The UPF0033 domain-containing protein from a Poribacteria bacterium poses a mixed problem: greasy helix surface lies beside positive and negative side chains. A binder must cover the first without leaving the second unpaired or facing its own charge. The binder here is a nanobody, which reaches its target mainly through three loops, CDR1 to CDR3.

Nothing below was measured in a laboratory: the structures and the effects of every change are computed predictions.

Target sequence: MSDDAQDGPTTVIDARGLQCPMPLVRASQAAKELSEGEWLKVLATDRGSVPDFRAWIDGRAEYELLSQDEETGDDGRTVYIHHVKRV

Starting nanobody: DVQLVESGGGLVQPGGSLRLSCAASGRFSSGYFMGWFRQAPGKEREFVVAITSDGGTVDAVSLEGRFTISRDNAKNTVYLQINSLRPEDTAVYYCASFIPYDDDDPDDPDDYFYWGQGTLVTVSS

A model of the two together, with the target as the first chain:
Amino acid sequence: MSDDAQDGPTTVIDARGLQCPMPLVRASQAAKELSEGEWLKVLATDRGSVPDFRAWIDGRAEYELLSQDEETGDDGRTVYIHHVKRV
Amino acid sequence: DVQLVESGGGLVQPGGSLRLSCAASGRFSSGYFMGWFRQAPGKEREFVVAITSDGGTVDAVSLEGRFTISRDNAKNTVYLQINSLRPEDTAVYYCASFIPYDDDDPDDPDDYFYWGQGTLVTVSS
């Protein structure tokens, strides 16, 4: 029996290089396929994704924004990483 | 960080026209779908019209084309032109923004992420 716990994301959405609102468009489409307890990892390079994901999750009881992180990508651009869970 | 501010509401006579504005602030781009909703006292919020990122429009069939949306990207502003006003158009009008799925219908307010405070339109004889 596989471990159902948070070993890694159910889905990784690579939205780097896409301008807002496209990272959120792809994330929201993927989120409809999540079952309770599953989660997405979304990669973006547009800093506007930070307020977009926050606004999207605010007021939605079925999802939780687990974290929003930043790291520097191989090309020197900031990568914003959004973790969204179906609860 | 993103704000939508409606303006242009007021008291008008039946048969008149009114143009509402929705000014967006922050990093709001033309890539967002924009829509107008309205809410009359004691009723649910009702879809009026939306404009997509490429300029296409979707309007509520029951409103018979009396409501026209347009967008001025240089001013980061969306407009609602209301023609042939009727007493039943009395409502608070809300500007909103959303990011639909490919197959989403823009008439669901639960899909809208950013909302304005509303502007009141009163149509009375």

On the target, L24, V25, A55 and W56 offer nonpolar helix surface. K32, R47, R54 and R60 bring positive charge, D52 and E62 negative charge, and the loop at Q19, C20 and P21 adds polar groups and exposed backbone. The nanobody's CDR3 is long and crowded with aspartates. The model finds no docked arrangement for the starting nanobody that it trusts, so its contacts cannot be read at first. It is the first working design.

## Design 1: G31F + Y101G

G31F in CDR1 adds an aromatic ring, while Y101G in CDR3 removes one. Together they are inferior by the score, and the working design stays as it was. Neither the old residues nor the new ones have a trustworthy docked position, so the contacts cannot explain the result or divide it between the two changes.

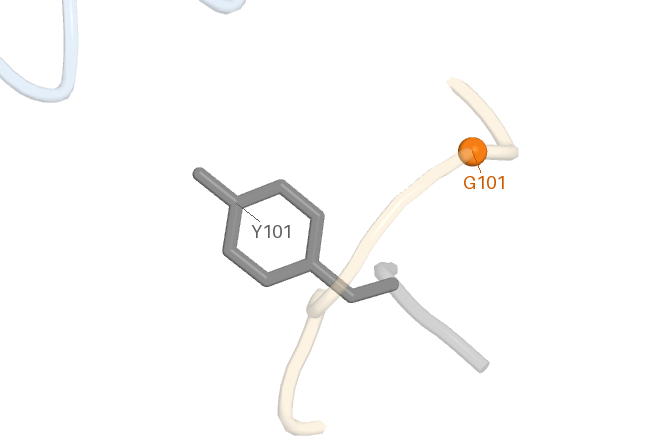
Y101G in close-up, with the old side chain gray and the new one orange; no target residue, which would be blue, is close enough to be drawn. These views use one predicted model apiece and draw its polar contacts as dashes; a bond that most other predictions lack is treated as absent in the text.

## Design 2: R27A + G31S

Both changes are in CDR1: R27A cuts a long, charged side chain down to a methyl group, and G31S adds a small hydroxyl. The pair is expected to reduce affinity, and the working design is kept. Again there is no reliable pose before or after, so the cause stays open.

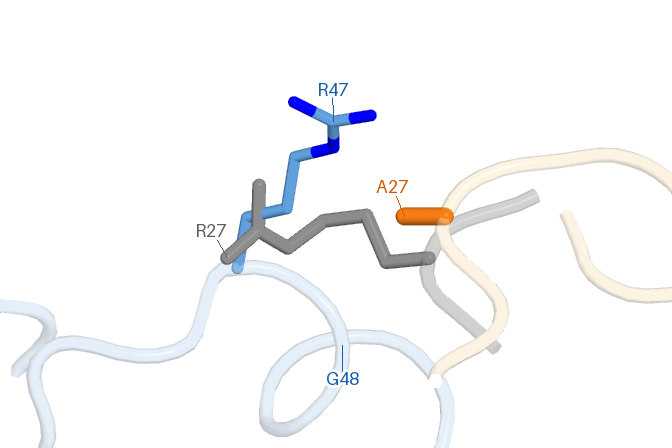
R27A in close-up, near R47 and G48 of the target.

## Design 3: F28I + D110Y

F28I swaps one nonpolar CDR1 side chain for another, and D110Y replaces a CDR3 aspartate with tyrosine. The pair is predicted to strengthen binding and becomes the working design. A readable pose now appears. In it, I28 has no lasting contact with the target, while Y110 lies against R60, hydrogen bonds to R60 through its own backbone, and hydrogen bonds to E62. Tyrosine probably suits this mixed-charge spot because it offers a ring and a hydroxyl without a charge of its own. The two changes were not separated, so the gain belongs to the pair.

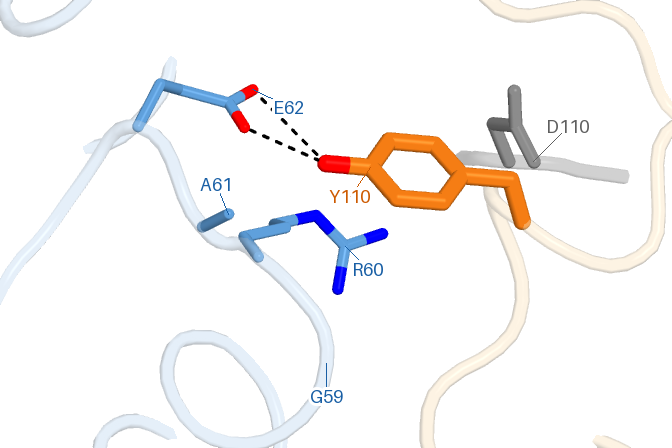
D110Y in close-up, with target residues G59, R60, A61 and E62.

## Design 4: G31R

G31R puts a long, positively charged side chain at the CDR1 position that faces the target's Q19–P21 loop. It brings a predicted gain in affinity and is carried forward. G31 only grazes P21. R31 lies along Q19, hydrogen bonds to it, and also hydrogen bonds to the backbone of C20. The likely reason is reach: glycine has no side chain with which to make these contacts.

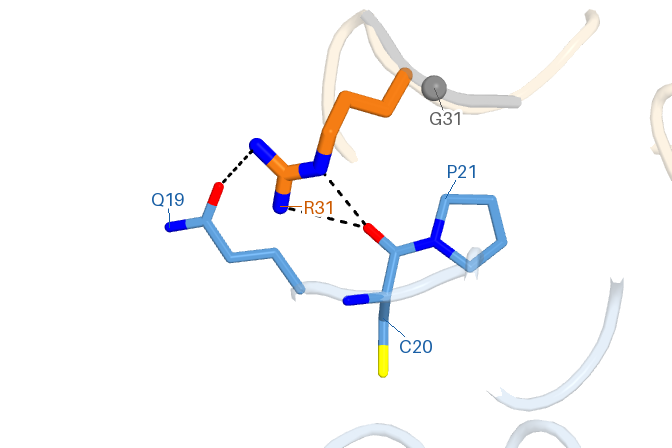
G31R in close-up, with target residues Q19, C20 and P21.

## Design 5: R31N + Y110R

R31N shortens the new CDR1 arginine to a neutral amide, and Y110R trades the CDR3 tyrosine for a positive charge. The result is a large predicted loss, and the working design stands. It had R31 on Q19 and C20, and Y110 on R60 and E62; with both replaced, the model no longer settles on a pose. An arginine at 110 would probably be poorly placed beside the target's own R60, but the pair does not show which change does the damage.

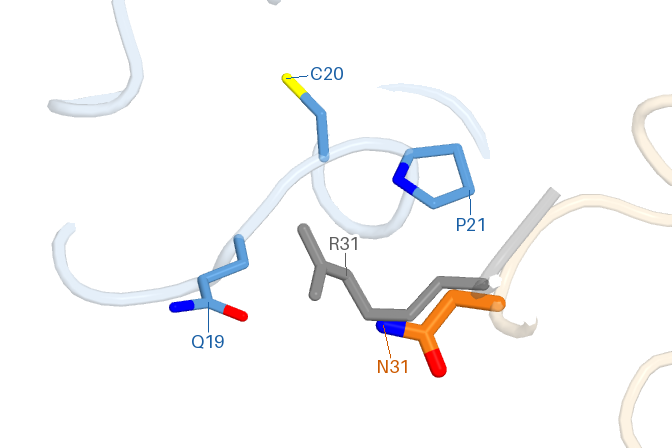
R31N in close-up, with target residues Q19, C20 and P21.

## Design 6: D111W

D111W replaces a small CDR3 acid with the largest aromatic side chain. It is far inferior by the score and is not kept. D111 has only a marginal contact with R60, so little is given up directly, yet the variant has no dependable pose. The contacts do not say why.

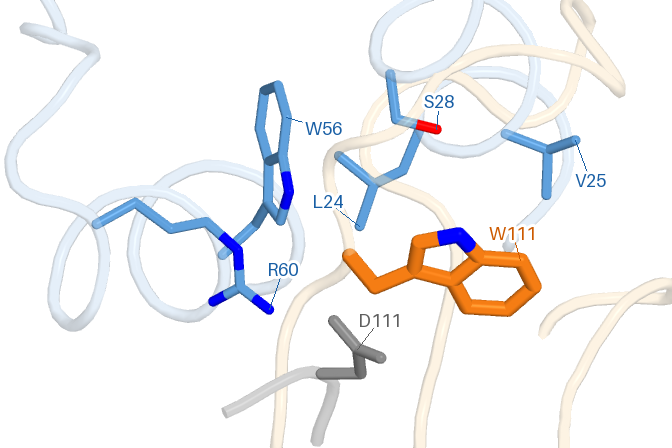
D111W laid onto the earlier pose, with target residues L24, V25, S28, W56 and R60.

## Design 7: R31Y + Y114N

R31Y puts an aromatic ring at the CDR1 position over Q19, and Y114N takes one away near the end of CDR3. Together they are predicted to weaken binding greatly, so the working design is unchanged. There, Y114 hydrogen bonds to D52 and to the backbone of P51 and D52, and rests against D52 and A55. Neither these contacts nor those of R31 survive in a trusted pose. Asparagine has no ring to cover A55, which may contribute, though the two changes cannot be told apart.

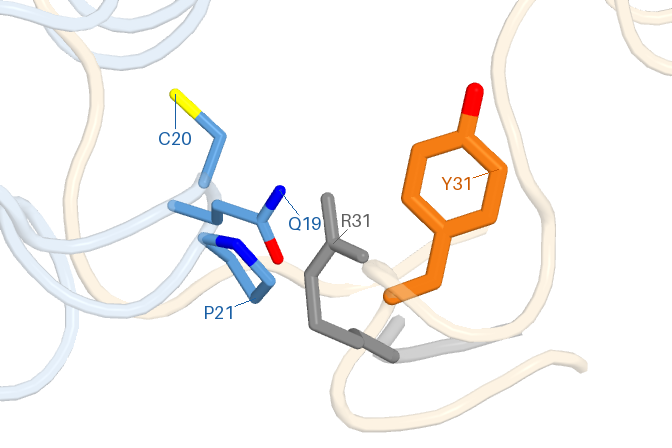
R31Y laid onto the earlier pose, with target residues Q19, C20 and P21.

## Design 8: R31N + I99L

R31N returns, this time with I99L, a subtle reshaping of a nonpolar CDR3 side chain. A large loss in affinity is predicted, and neither change is kept. Here a pose remains. N31 holds no lasting contact, where R31 engaged Q19 and C20. I99 nestles against L24, V25 and W56, whereas L99 touches P21 and V25. Y101 gains contact with V25, but Y114 loses its hydrogen bond to the backbone of P51, and R27 is no longer near the target's R47. Asparagine is probably too short to replace arginine at 31; the share due to I99L is unknown.

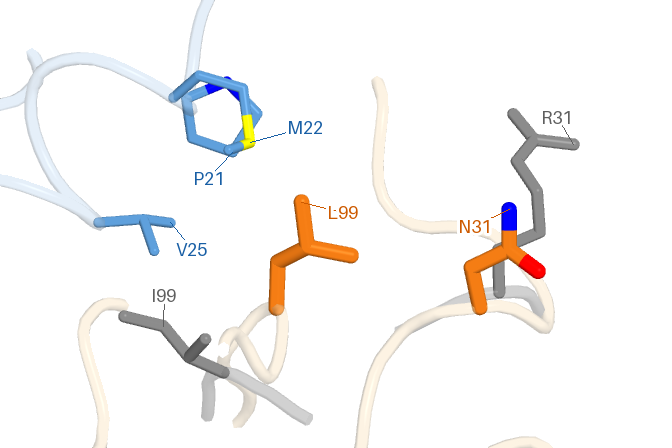
I99L and R31N in close-up, with target residues P21, M22 and V25.

## Design 9: Y101S + D105E

Both changes are in CDR3: Y101S replaces an aromatic side chain with a small polar one, and D105E lengthens an acid while keeping its charge. The pair is superior by the score and becomes the working design. The contacts do not explain this. Y101 leans on K32 but S101 touches nothing lasting, position 105 is free of the target before and after, and R31 loses its hydrogen bond to Q19. The benefit may lie within the loop, but the contacts cannot show that.

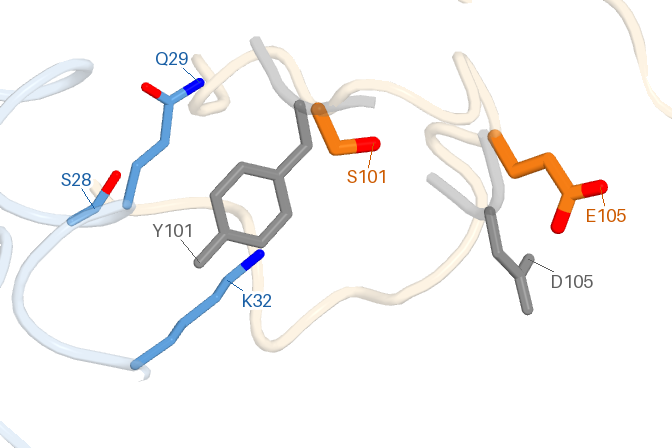
Y101S and D105E in close-up, with target residues S28, Q29 and K32.

## Design 10: Y114D

Y114D swaps a CDR3 tyrosine for a short acid. It is expected to reduce affinity severely, and Y114 is retained. That tyrosine hydrogen bonds to D52 and to the backbone of P51 and D52, and covers D52 and A55. With D114 there is no reliable pose. A likely reason is that aspartate brings a negative charge towards the target's D52 and has no ring to cover its neighbours.

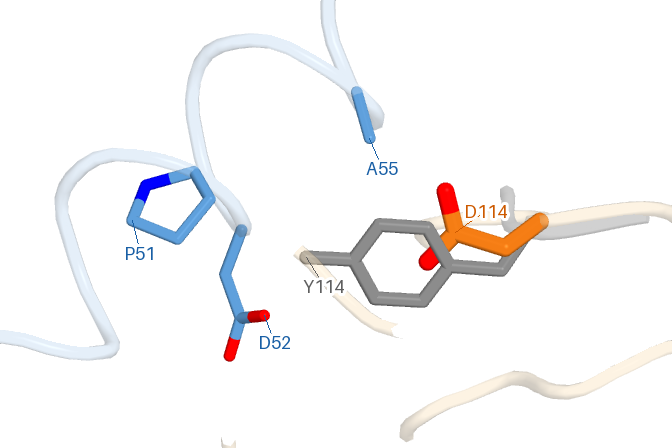
Y114D laid onto the earlier pose, with target residues P51, D52 and A55.

## Design 11: Y32F + Y110D

Y32F removes only a hydroxyl from CDR1, while Y110D restores the original CDR3 acid. Their combined effect is a large predicted loss, leaving the working design in place. Y32 sits against C20, P21 and D52 and hydrogen bonds to D52; Y110 holds R60 and E62. The pose is lost with both replaced. Phenylalanine cannot make the hydrogen bond to D52, which is a plausible part of the cause, but neither change is tested alone.

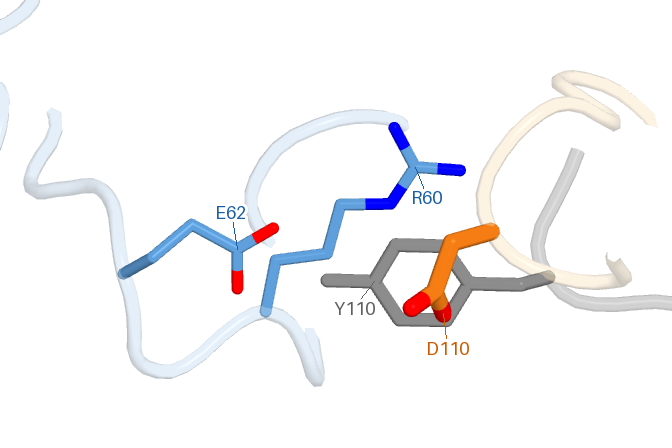
Y110D in close-up, with target residues R60 and E62.

## Design 12: T52S

T52S trims one methyl group from a CDR2 side chain. It is inferior by the score, and T52 stays. Neither residue has a lasting contact with the target, and R31 even regains its hydrogen bond to Q19. The contacts therefore give no reason for the loss.

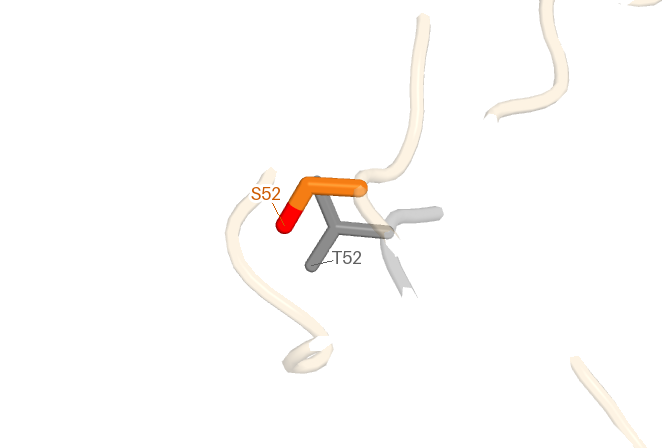
T52S in close-up; no target residue is close enough to be drawn.

## Design 13: R31W

R31W replaces the CDR1 arginine with a bulky, mostly nonpolar aromatic. Binding is predicted to weaken greatly, so R31 is kept. The arginine lies against Q19 and hydrogen bonds to the backbone of C20; the tryptophan variant has no trusted pose. Tryptophan is probably too bulky and too weakly polar to stand in for arginine at this polar loop.

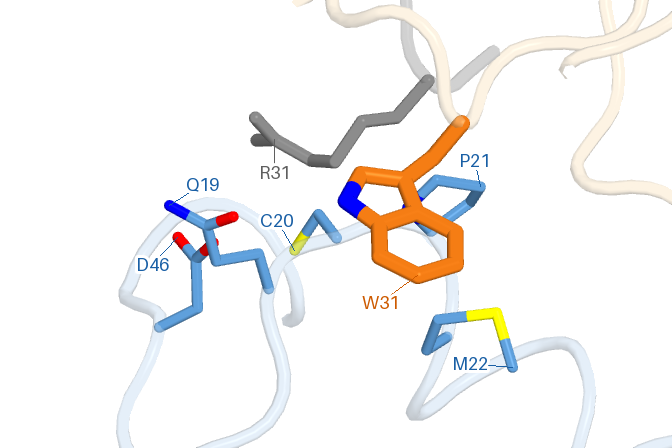
R31W laid onto the earlier pose, with target residues Q19, C20, P21, M22 and D46.

## Design 14: R27V

R27V replaces a charged CDR1 side chain with a compact nonpolar one. The change brings a severe predicted loss and is dropped. R27 lies against R47 and G48 even though its charge matches that of R47, and with V27 the pose disappears. Removing a like-charge pair might have been expected to help. Valine's shorter reach may matter more here.

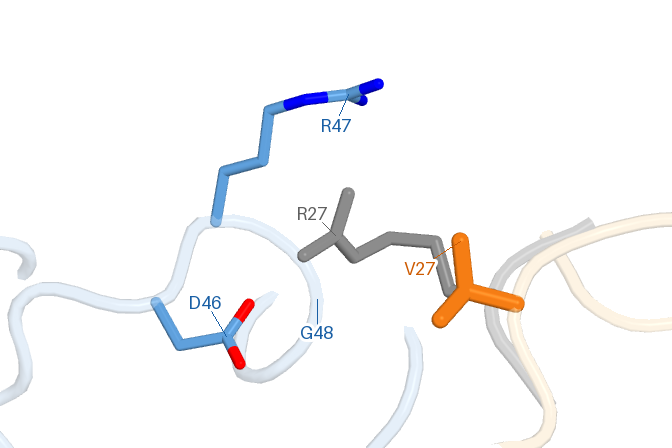
R27V laid onto the earlier pose, with target residues D46, R47 and G48.

## Design 15: D111W

D111W is tried again, now in a CDR3 that carries S101 and E105. It is predicted to strengthen binding and becomes the working design. D111 has a marginal contact with R60; W111 instead lies against K32, and F113 gains contact with D52. The broad ring probably covers the lysine's carbon chain. The same change fails in design 6, before Y101S + D105E, so its value depends on the surrounding loop.

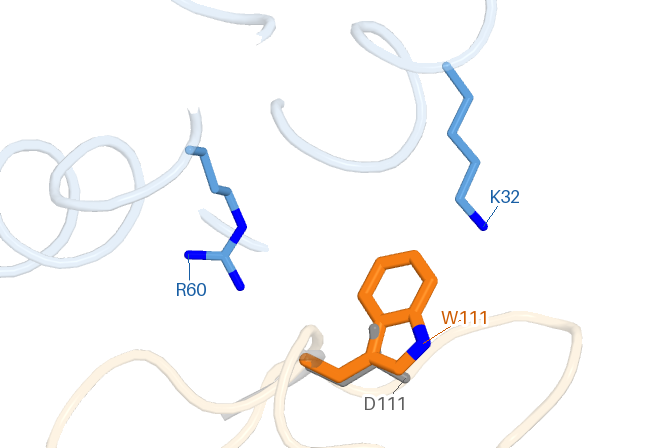
D111W in close-up, with target residues K32 and R60.

## Design 16: P100G

P100G removes the side chain of a rigid CDR3 residue. It is far inferior by the score, and P100 remains. P100 rests on V25, whereas G100 hardly meets it, and V2 in the framework loses P51. New contacts appear: S101 with Q29, a salt bridge from D104 to K32, and a backbone hydrogen bond from Y112 to R60. They do not make up for the change in the prediction, perhaps because glycine makes the loop more flexible.

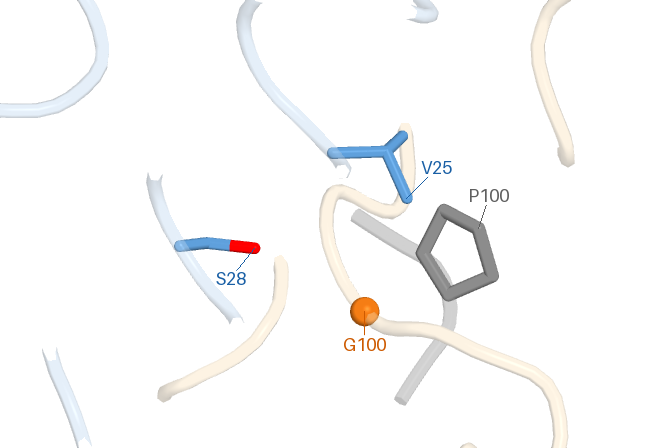
P100G in close-up, with target residues V25 and S28.

## The final design

The best design is the one reached at design 15, carrying F28I, G31R, Y101S, D105E, D110Y and D111W. Its predicted affinity is far better than the starting nanobody's, and the model is confident of its interface.

Final design: DVQLVESGGGLVQPGGSLRLSCAASGRISSRYFMGWFRQAPGKEREFVVAITSDGGTVDAVSLEGRFTISRDNAKNTVYLQINSLRPEDTAVYYCASFIPSDDDEPDDPYWYFYWGQGTLVTVSS

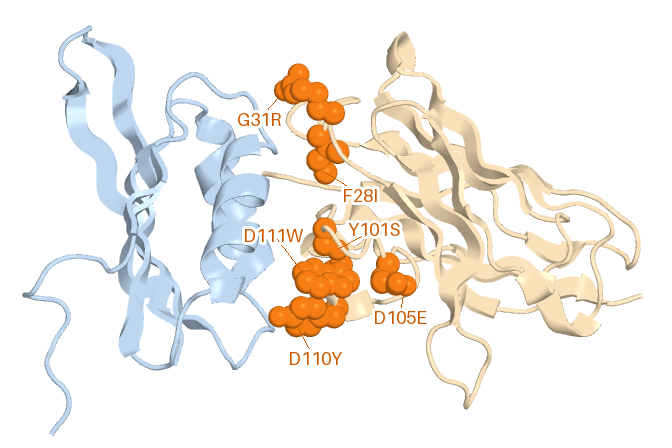
The whole final complex, with the target pale blue, the binder pale orange, and the side chains that differ from the start shown as orange spheres.

## What this target wants from a binder

The predictions favor a long, polar, positively charged side chain at 31, facing Q19 and C20. Glycine and tryptophan are each worse there on their own; asparagine and tyrosine fail only in combinations. Arginine at 27 also appears worth keeping despite the nearby R47, since valine alone is costly.

In CDR3, Y114 is the clearest anchor, on P51, D52 and A55, and an acid there should be avoided. Tyrosine at 110 fits between R60 and E62, and both aspartate and arginine look poor, though always alongside another change. Y32 appears useful for reaching D52, with the same doubt.

The nonpolar helix surface favors I99 against L24, V25, S28 and W56, and P100 against V25. Glycine at 100 is a clear predicted loss; leucine at 99 is tested only together with R31N. Tryptophan at 111 can cover K32, but only in the later loop background. Finally, Y101S + D105E and T52S shift the prediction without a contact to explain it, so residues away from the interface also deserve care.